Side-chain replacements in an antibody Fv against an Enterococcus faecium response regulator

Target, a response regulator transcription factor: MSGLRSGAEDYITKPFDLEELLARVEVVLRRNGKSSSNKLLKWKYIEINEKTRAVTARNQAVSLTPKEYELLLYLIRNKAIILPREKIYQKIWGREEEPNSRTLDLHIQRIRNKLQLGQDLRTIYGVCYLLEG

Starting Fv: VH: EVQLQESGPSLVKPSQTLSLTCSVTGDSITNLAISWIRKFPGNKLEYMGYIDDDGGTYYHPSLKSRISITRDTSKNQHYLQLSSVTTEDTATYYCANFPFDYWGEGTLVTVSA VL: DIVLTQSPATLSVTPGDSVSLSCRASQSIQELLHWYQQKSHESPRLLIKYARKLESGIPSRFSGSGSGTDFTLSINSVETEDFGMYFCQQTYYYPFTFGGGTKLEIK

Backbone model:
């Protein structure tokens, strides 16, 4: 994942352009997850077994709520891509809510804390999130 | 417009449980995440914890053994309980919509024998 | 815990002066720093979120800057209603923490 994918201005102009890029990244991530022996999805120090929904960080089991799990999975599948909070919210909550919803922000900070993501998880102007790649 | 109002006793004796209510108007609490924050004498603010819109909670580690944040969606209210209080728990208690927008007026709770 | 250190503790000024209030974090918190004003006998009021975003309804004489560890709240041409306490707050890591405050008072 190159630095071009981390540029917010490059990716927020049209839904079609963003969706095409996300689809290409998603295909790569799905192939990697499906080709692993236990449908493991790996990112740096995190492993997710998509069959059992088990999550480890730095070889330690981490307990996530269903929303936290789906949010983490979405971020990892879209690593190195700047994601508008509105898109994340729609994907994970399945609803179009007003832009001032605080639920996504709380969940982002919960997974940052539980998984010790630190600076790898970026908040961009309070409107986008980026999991470094 | 969302409005928050704290209520509860202003005087609590040591070792008792402090119980406060946050009443919410202008939105359903199922759309909000309510935090509790307290301000000690001397202007120190402490973030105590929250309950989010799906009922998940967070508690400050120093309070985790004594704090409970709950809600009643039918009354549109949040509740703070802090057990085994000491005089060090004397503070003005606020409820607020996390993270930034709306604060209640605050209620001073004094813990005194 | 992430410590936020505000300075100065007290700032005495005449209305019309321009001032800057400092908040320093013990580690990088990216842009997850927010500023509040609290006047006597009132609740805190959000001024600035995410280091630099002015909250709706806050006068444009308030502005915020910084990222990482060093943050500044600026008030251009202080008005009499601006005197009071100013707090910074981080929402980067739990527990969320506040700075110790800066008192802005009339000279």
């Amino acid at each position: 994942m190159s630095g071009l994918r981390s540029g917010a201005e490059d990716y927020i102009t049209k839904p079609f352009d963003l969706e095409e890029l996300l689809a290409r990244v998603e295909v790569v991530l799905r192939r990697n997850g499906k080709s692993s022996s236990n449908k493991l999805l790996k990112w740096k120090y995190i492993e997710i077994n998509e069959k059992t929904r088990a999550v480890t960080a730095r070889n330690q089991a981490v307990s996530l709520t269903p929303k936290e799990y789906e949010l983490l999975l979405y971020l990892i599948r879209n690593k190195a891509i700047i994601l508008p909070r509105e898109k994340i919210y729609q994907k994970i909550w399945g609803r179009e809510e007003e832009p001032n919803s605080r639920t996504l922000d709380l969940h982002i900070q919960r997974i940052r804390n539980k998984l010790q993501l630190g600076q790898d998880l970026r908040t961009i102007y309070g409107v986008c999130y980026l999991l470094e790649g | 417009e969302v409005q928050l109002q704290e209520s509860g006793p202003s005087l609590v004796k040591p070792s008792q449980t402090l119980s406060l209510t946050c009443s919410v108007t202008g939105d359903s609490i199922t759309n909000l995440a309510i935090s509790w924050i307290r301000k000690f004498p001397g202007n120190k603010l402490e973030y105590m914890g929250y309950i989010d819109d799906d009922g998940g909670t967070y508690y400050h580690p120093s309070l985790k053994s004594r704090i409970s944040i709950t809600r009643d969606t039918s009354k549109n209210q949040h509740y703070l309980q802090l057990s085994s209080v000491t005089t060090e728990d004397t503070a003005t208690y606020y409820c607020a919509n996390f993270p930034f927008d709306y604060w209640g007026e605050g209620t001073l709770v004094t813990v005194s024998a | 815990d992430i410590v936020l250190t505000q300075s100065p503790a007290t700032l005495s000024v005449t209305p019309g002066d321009s001032v800057s209030l400092s908040c320093r974090a013990s580690q990088s918190i990216q842009e997850l720093l927010h500023w509040y004003q609290q006047k006597s006998h009132e609740s805190p009021r959000l001024l600035i979120k995410y280091a630099r975003k002015l909250e709706s309804g806050i006068p444009s004489r308030f502005s915020g800057s910084g990222s990482g560890t060093d943050f500044t709240l600026s008030i251009n041409s202080v008005e009499t209603e601006d005197f009071g306490m100013y707090f910074c707050q981080q929402t980067y890591y739990y527990p969320f923490t506040f700075g110790g405050g800066t008192k802005l008072e009339i000279k």

The site centred on a target helix bearing Thr103, Asp105, Leu106, Gln109, Arg110, Arg112 and Asn113. The heavy chain met its early turns, while the light chain ran along it to the target's loops and strands at Gly118 to Gly126. Numbering was sequential along each chain. Nothing here was measured; every structure and outcome was computed. Each trial was compared with the baseline, the best design up to that point.

Trial 1. Light p.Tyr50Leu was predicted to strongly disfavor complex formation. In CDR-L2, Tyr50 had hydrogen-bonded to target Asp105 and rested against Gly126. The variant could not be placed reliably, but leucine has neither a hydroxyl nor a flat ring, so both contacts were plausibly at stake. Tyr50 stayed.

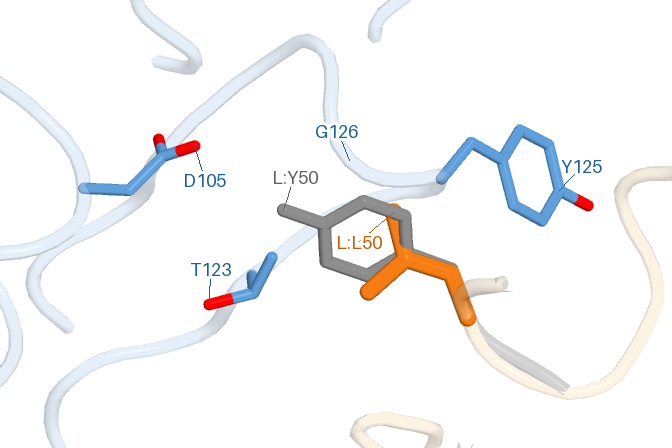
Light p.Tyr50Leu, overlaid on the earlier pose near target Asp105 and Gly126, with the old side chain gray, the new one orange and target residues blue. Here and below, any dashes link polar atoms that lie close in one sampled model; a bond that most other predictions lack is treated as absent in the text.

Trial 2. Heavy p.Tyr50Met was predicted to be sharply affinity-lowering. This CDR-H2 tyrosine had lain against target Leu106, and the variant gave no dependable model. Methionine is hydrophobic but flexible, which suggested that a rigid ring covered the leucine better. The baseline stood.

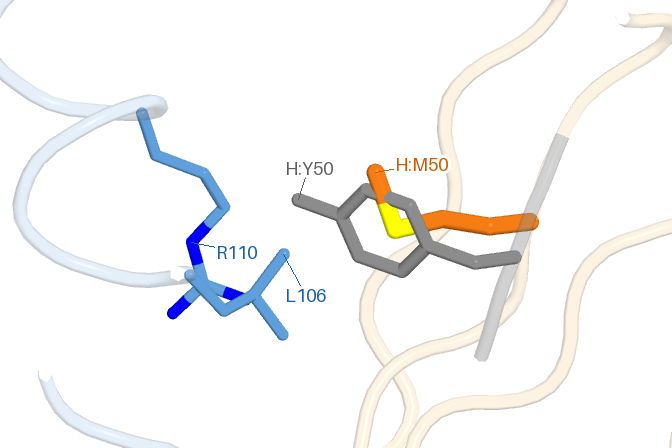
Heavy p.Tyr50Met beside target Leu106 and Arg110.

Trial 3. Following light p.Thr91Ser and p.Tyr93Lys, the Fv was expected to bind far less tightly. In CDR-L3, Thr91 had only grazed target Gln109, whereas Tyr93 had contacted Arg112 and Gly118 and hydrogen-bonded to the latter's backbone. The new pose was uncertain. Lysine near Arg112 could have been repelled, but the replacements were not separated, and both were dropped.

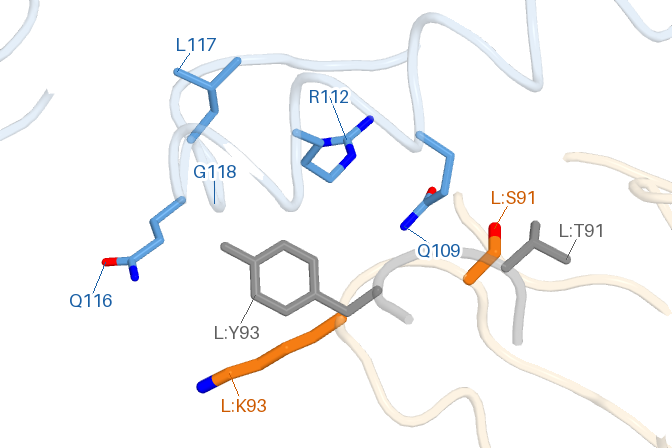
Light p.Thr91Ser and p.Tyr93Lys near target Gln109, Arg112 and Gly118.

Trial 4. Light p.Leu32Asp appeared to improve predicted binding. In CDR-L1, leucine had simply leaned on target Thr123. Aspartate kept that contact, added a hydrogen bond to it and formed a salt bridge with target Arg112; light Phe96 also reached target Leu106. A small carboxylate seemed to suit this polar, positively charged spot better than a hydrocarbon. The variant became the baseline.

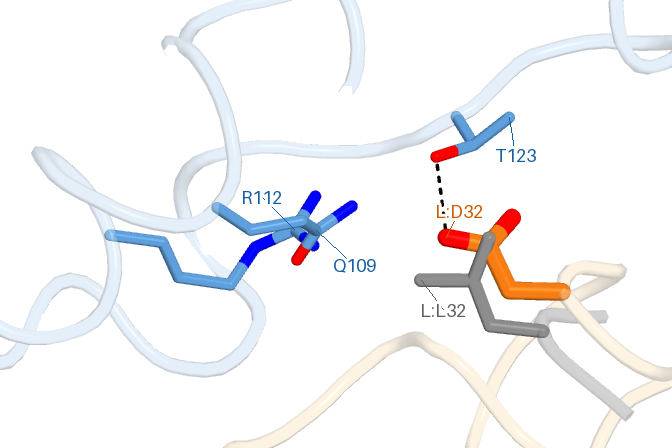
Light p.Leu32Asp with target Arg112 and Thr123.

Trial 5. With heavy p.Asp52Leu and light p.Tyr92Trp, one would have expected weaker binding. In CDR-H2, Leu52 traded a salt bridge with target Arg110 for contact with Leu106. Trp92 spread over target Arg112, Gly118 and Gln119 but lacked tyrosine's hydrogen bond to the Gly118 backbone. Light Tyr50 also lost its bond to target Asp105. New contacts, including a salt bridge from heavy Asp101 to target Arg102, apparently did not compensate. Neither replacement could be blamed alone, and neither was kept.

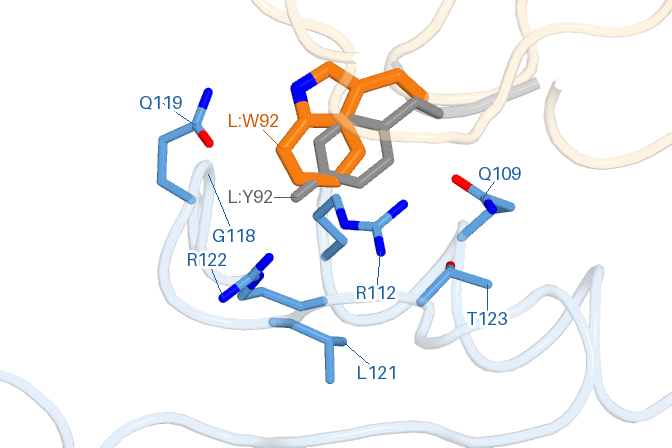
Light p.Tyr92Trp near target Arg112, Gly118 and Gln119.

Trial 6. Relative to the baseline, light p.Tyr92His with p.Phe96Tyr seemed to greatly disfavor the modelled complex. Tyr92 had lain on target Arg112, and Phe96, also in CDR-L3, on Leu106 and Gln109. Both new rings were more polar, and burying them may have been costly, but without a trustworthy pose this remained conjecture. Both were discarded.

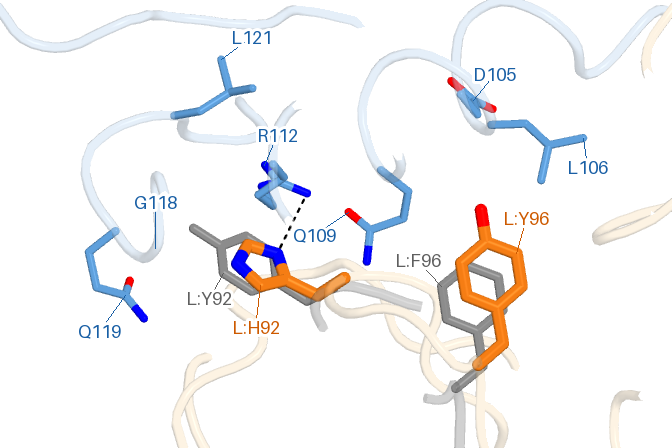
Light p.Tyr92His and p.Phe96Tyr near target Leu106, Gln109 and Arg112.

Trial 7. Light p.Tyr92Phe was predicted to be affinity-enhancing. Tyrosine had hydrogen-bonded to the target's Gly118 backbone and, through its own backbone, to Arg112. Phenylalanine made neither bond but settled against Arg112, Gly118 and Gln119. A snug fit without a hydroxyl to desolvate may have outweighed those bonds. Phe92 joined Asp32 in the baseline.

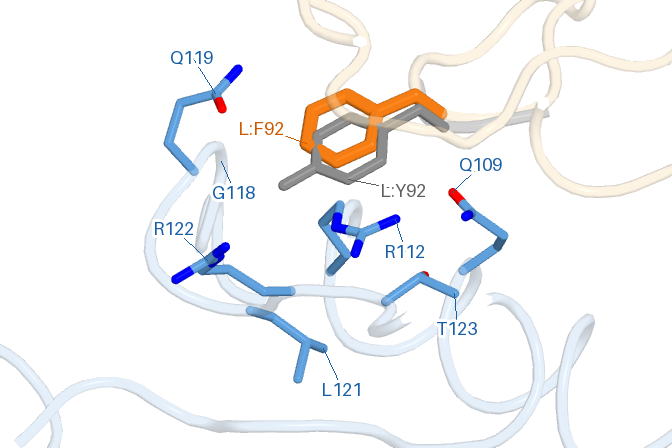
Light p.Tyr92Phe with target Arg112, Gly118 and Gln119.

Trial 8. After heavy p.Asp53Tyr, the Fv was expected to bind less tightly. This CDR-H2 aspartate had hydrogen-bonded to target Trp93 and Thr103. Tyrosine kept the first bond and lay against Thr103 and His107, but lost the second. The added surface apparently did not repay the loss of a compact acid, and Asp53 stayed.

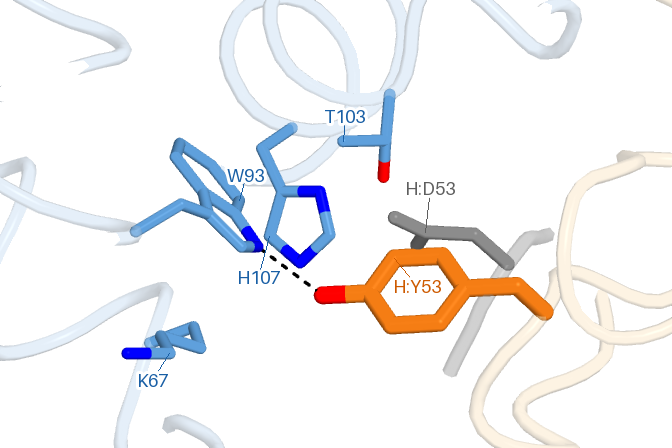
Heavy p.Asp53Tyr among target Trp93, Thr103 and His107.

Trial 9. Light p.Phe92Leu with p.Tyr94Phe appeared to have little effect on predicted binding. Leu92 kept target Arg112, adding a backbone hydrogen bond, but let go of Gly118 and Gln119. Phe94, also in CDR-L3, kept target Gln109 but not Asn113. Light Asp32 lost its salt bridge and light Glu31 a hydrogen bond, while the heavy chain gained contacts with target Asn100 and Ser101. These changes may have cancelled, and the baseline stood.

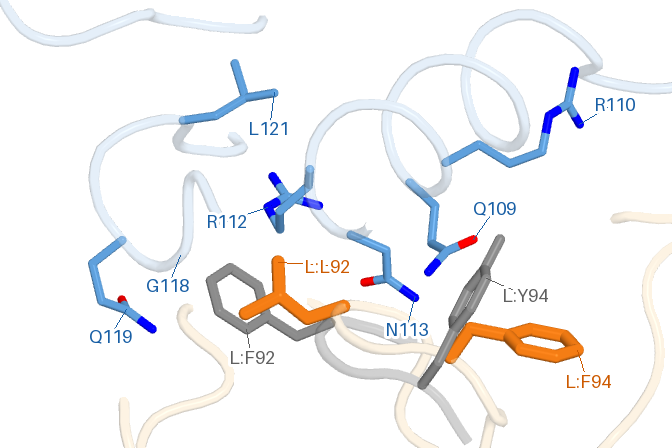
Light p.Phe92Leu and p.Tyr94Phe near target Gln109, Arg112 and Asn113.

Trial 10. One would have expected heavy p.Phe98Ile with light p.Phe92Tyr to bind much more weakly. In CDR-H3, Phe98 had covered target Asp105 and Leu106; the variant yielded no credible pose. Tyr92 undid trial 7 but had supported a stable model before, so branched isoleucine in place of a ring was suspect, though never tested alone. Neither was retained.

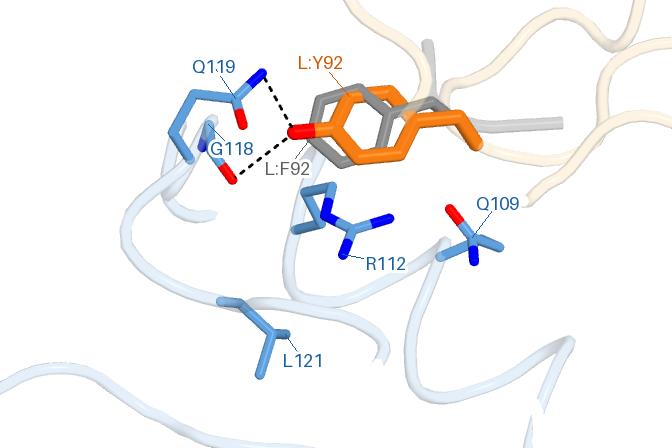
Light p.Phe92Tyr near target Arg112, Gly118 and Gln119.

Trial 11. Light p.Lys53Arg with p.Tyr94Phe was predicted to favor complex formation. In CDR-L2, Arg53 gave up lysine's contact with target Val127 and approached the like-charged Arg102. Phe94 exchanged tyrosine's contacts with target Gln109 and Asn113 for a backbone hydrogen bond to Asn113, and heavy Leu32 reached target Asn100. These contacts did not readily explain the gain, and neither replacement was isolated. Both entered the baseline.

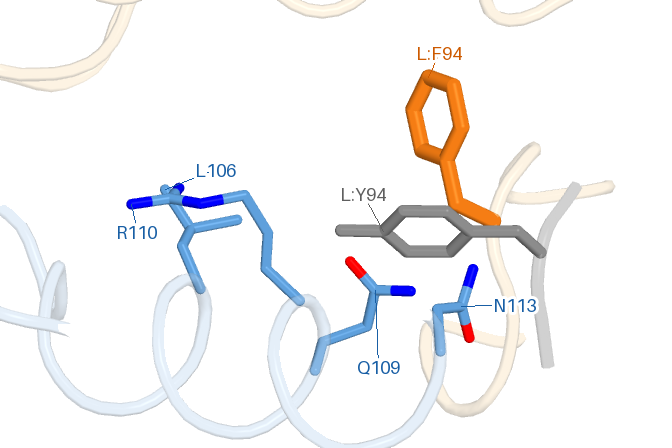
Light p.Tyr94Phe near target Gln109 and Asn113.

Trial 12. Light p.Thr91Gln was predicted to be affinity-lowering. Threonine had brushed target Gln109, and glutamine only skimmed that residue and Asp105. Light Asp32 meanwhile lost its close fit against target Thr123, hinting that the longer side chain disturbed its neighbors. Thr91 stayed.

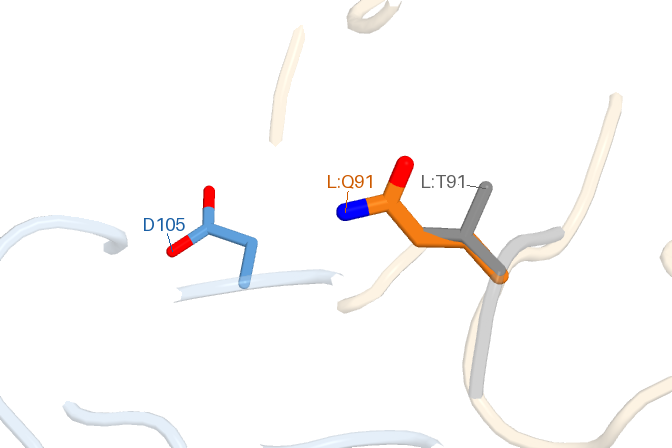
Light p.Thr91Gln near target Asp105.

Trial 13. Following heavy p.Gly56Ile and light p.Tyr93Leu, looser binding was expected. Heavy position 56, in CDR-H2, made no lasting target contact with either residue. Leu93 rested on target Arg112 and Asn113, whereas Tyr93 had by now made only glancing contacts. The contacts therefore did not explain the decline; losing glycine might have strained the loop. Both were dropped.

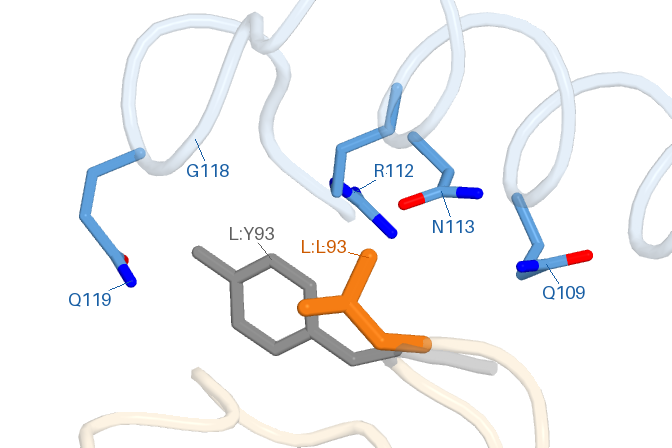
Light p.Tyr93Leu near target Arg112 and Asn113.

Trial 14. Heavy p.Asn31Arg appeared to leave predicted binding about the same. In CDR-H1, asparagine had lain against target Pro99, while arginine scarcely reached Ser101. That contact at the rim of the site seemed to count for little, and the baseline stood.

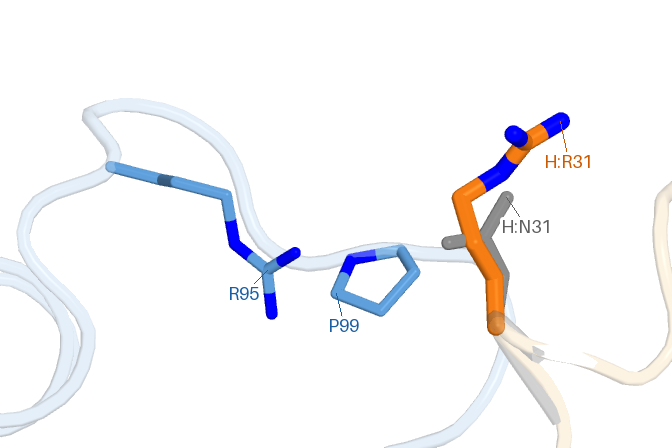
Heavy p.Asn31Arg near target Arg95 and Pro99.

Trial 15. One would have expected heavy p.Phe98Trp to bind about as tightly as the baseline. Tryptophan covered target Arg102, Asp105 and Leu106 as phenylalanine had, but the backbone hydrogen bonds to Ser101 and Arg102 disappeared. Light Asp32 drew back from target Thr123, while light Lys49 escaped the like charge of target Arg102. The larger ring seemed tolerated without net benefit, and Phe98 stayed.

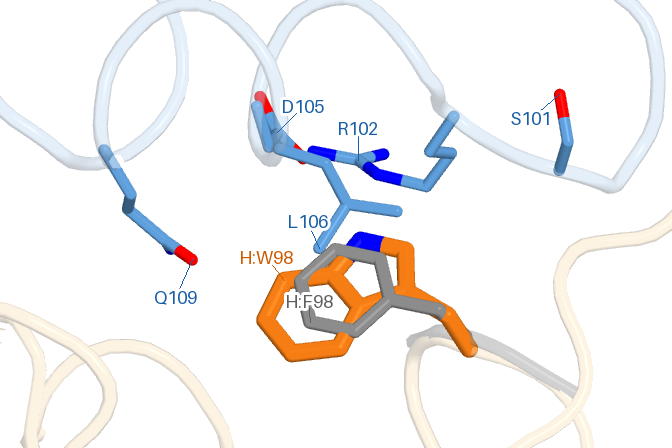
Heavy p.Phe98Trp with target Arg102, Asp105 and Leu106.

Trial 16. Heavy p.Asp53Glu with p.Phe98Trp was predicted to strongly disfavor complex formation. Asp53 had rested on target Thr103, and glutamate added hydrogen bonds to Ser101, Arg102 and Thr103. However, Trp98 now missed target Leu106 as well as the backbone bonds, and heavy Asp52 lost its bond to target Thr103. Since Trp98 alone had been neutral, the longer acid, alone or with the larger ring, probably displaced useful contacts despite gains elsewhere. Both were dropped.

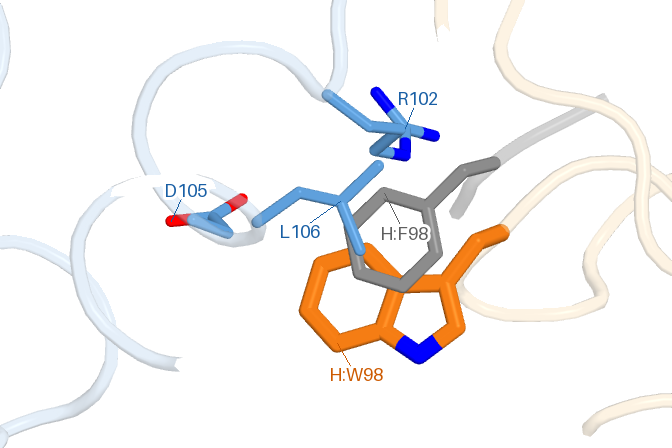
Heavy p.Phe98Trp near target Arg102, Asp105 and Leu106.

The best design was that of trial 11, carrying light p.Leu32Asp, p.Lys53Arg, p.Tyr92Phe and p.Tyr94Phe. It had a confidently modelled interface and was predicted to bind far better than the start.

Final Fv: VH: EVQLQESGPSLVKPSQTLSLTCSVTGDSITNLAISWIRKFPGNKLEYMGYIDDDGGTYYHPSLKSRISITRDTSKNQHYLQLSSVTTEDTATYYCANFPFDYWGEGTLVTVSA VL: DIVLTQSPATLSVTPGDSVSLSCRASQSIQEDLHWYQQKSHESPRLLIKYARRLESGIPSRFSGSGSGTDFTLSINSVETEDFGMYFCQQTFYFPFTFGGGTKLEIK

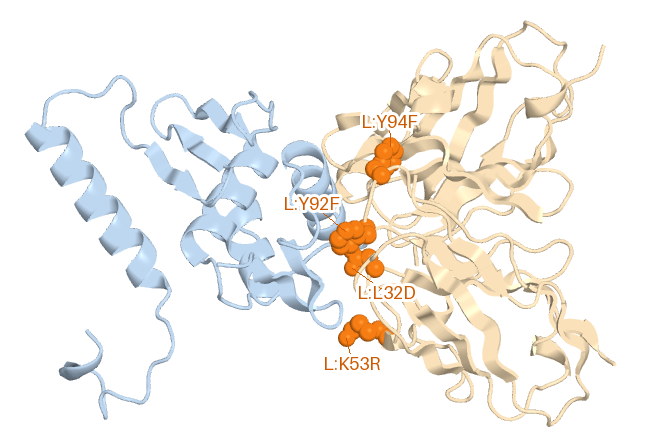
The whole final complex, with the target pale blue, the Fv pale orange and side chains differing from the start as orange spheres.

Against this target, the predictions favored aromatic cover for the helix: heavy Tyr50, heavy Phe98 and light Phe96 around target Leu106, and light Tyr50 hydrogen-bonding to target Asp105. They favored short acids at its polar flanks, with light Asp32 meeting target Arg112 and Thr123, and heavy Asp52 and Asp53 near target Arg110 and Thr103. At light 92, beside target Arg112, they preferred phenylalanine to tyrosine. Light Arg53 and Phe94 were supported only as a pair. The predictions argued against non-aromatic replacements at position 50 of either chain, and against larger side chains at heavy 53 or light 91. Extra hydrogen bonds did not by themselves signal a better design, particularly when the cover over target Leu106 slipped.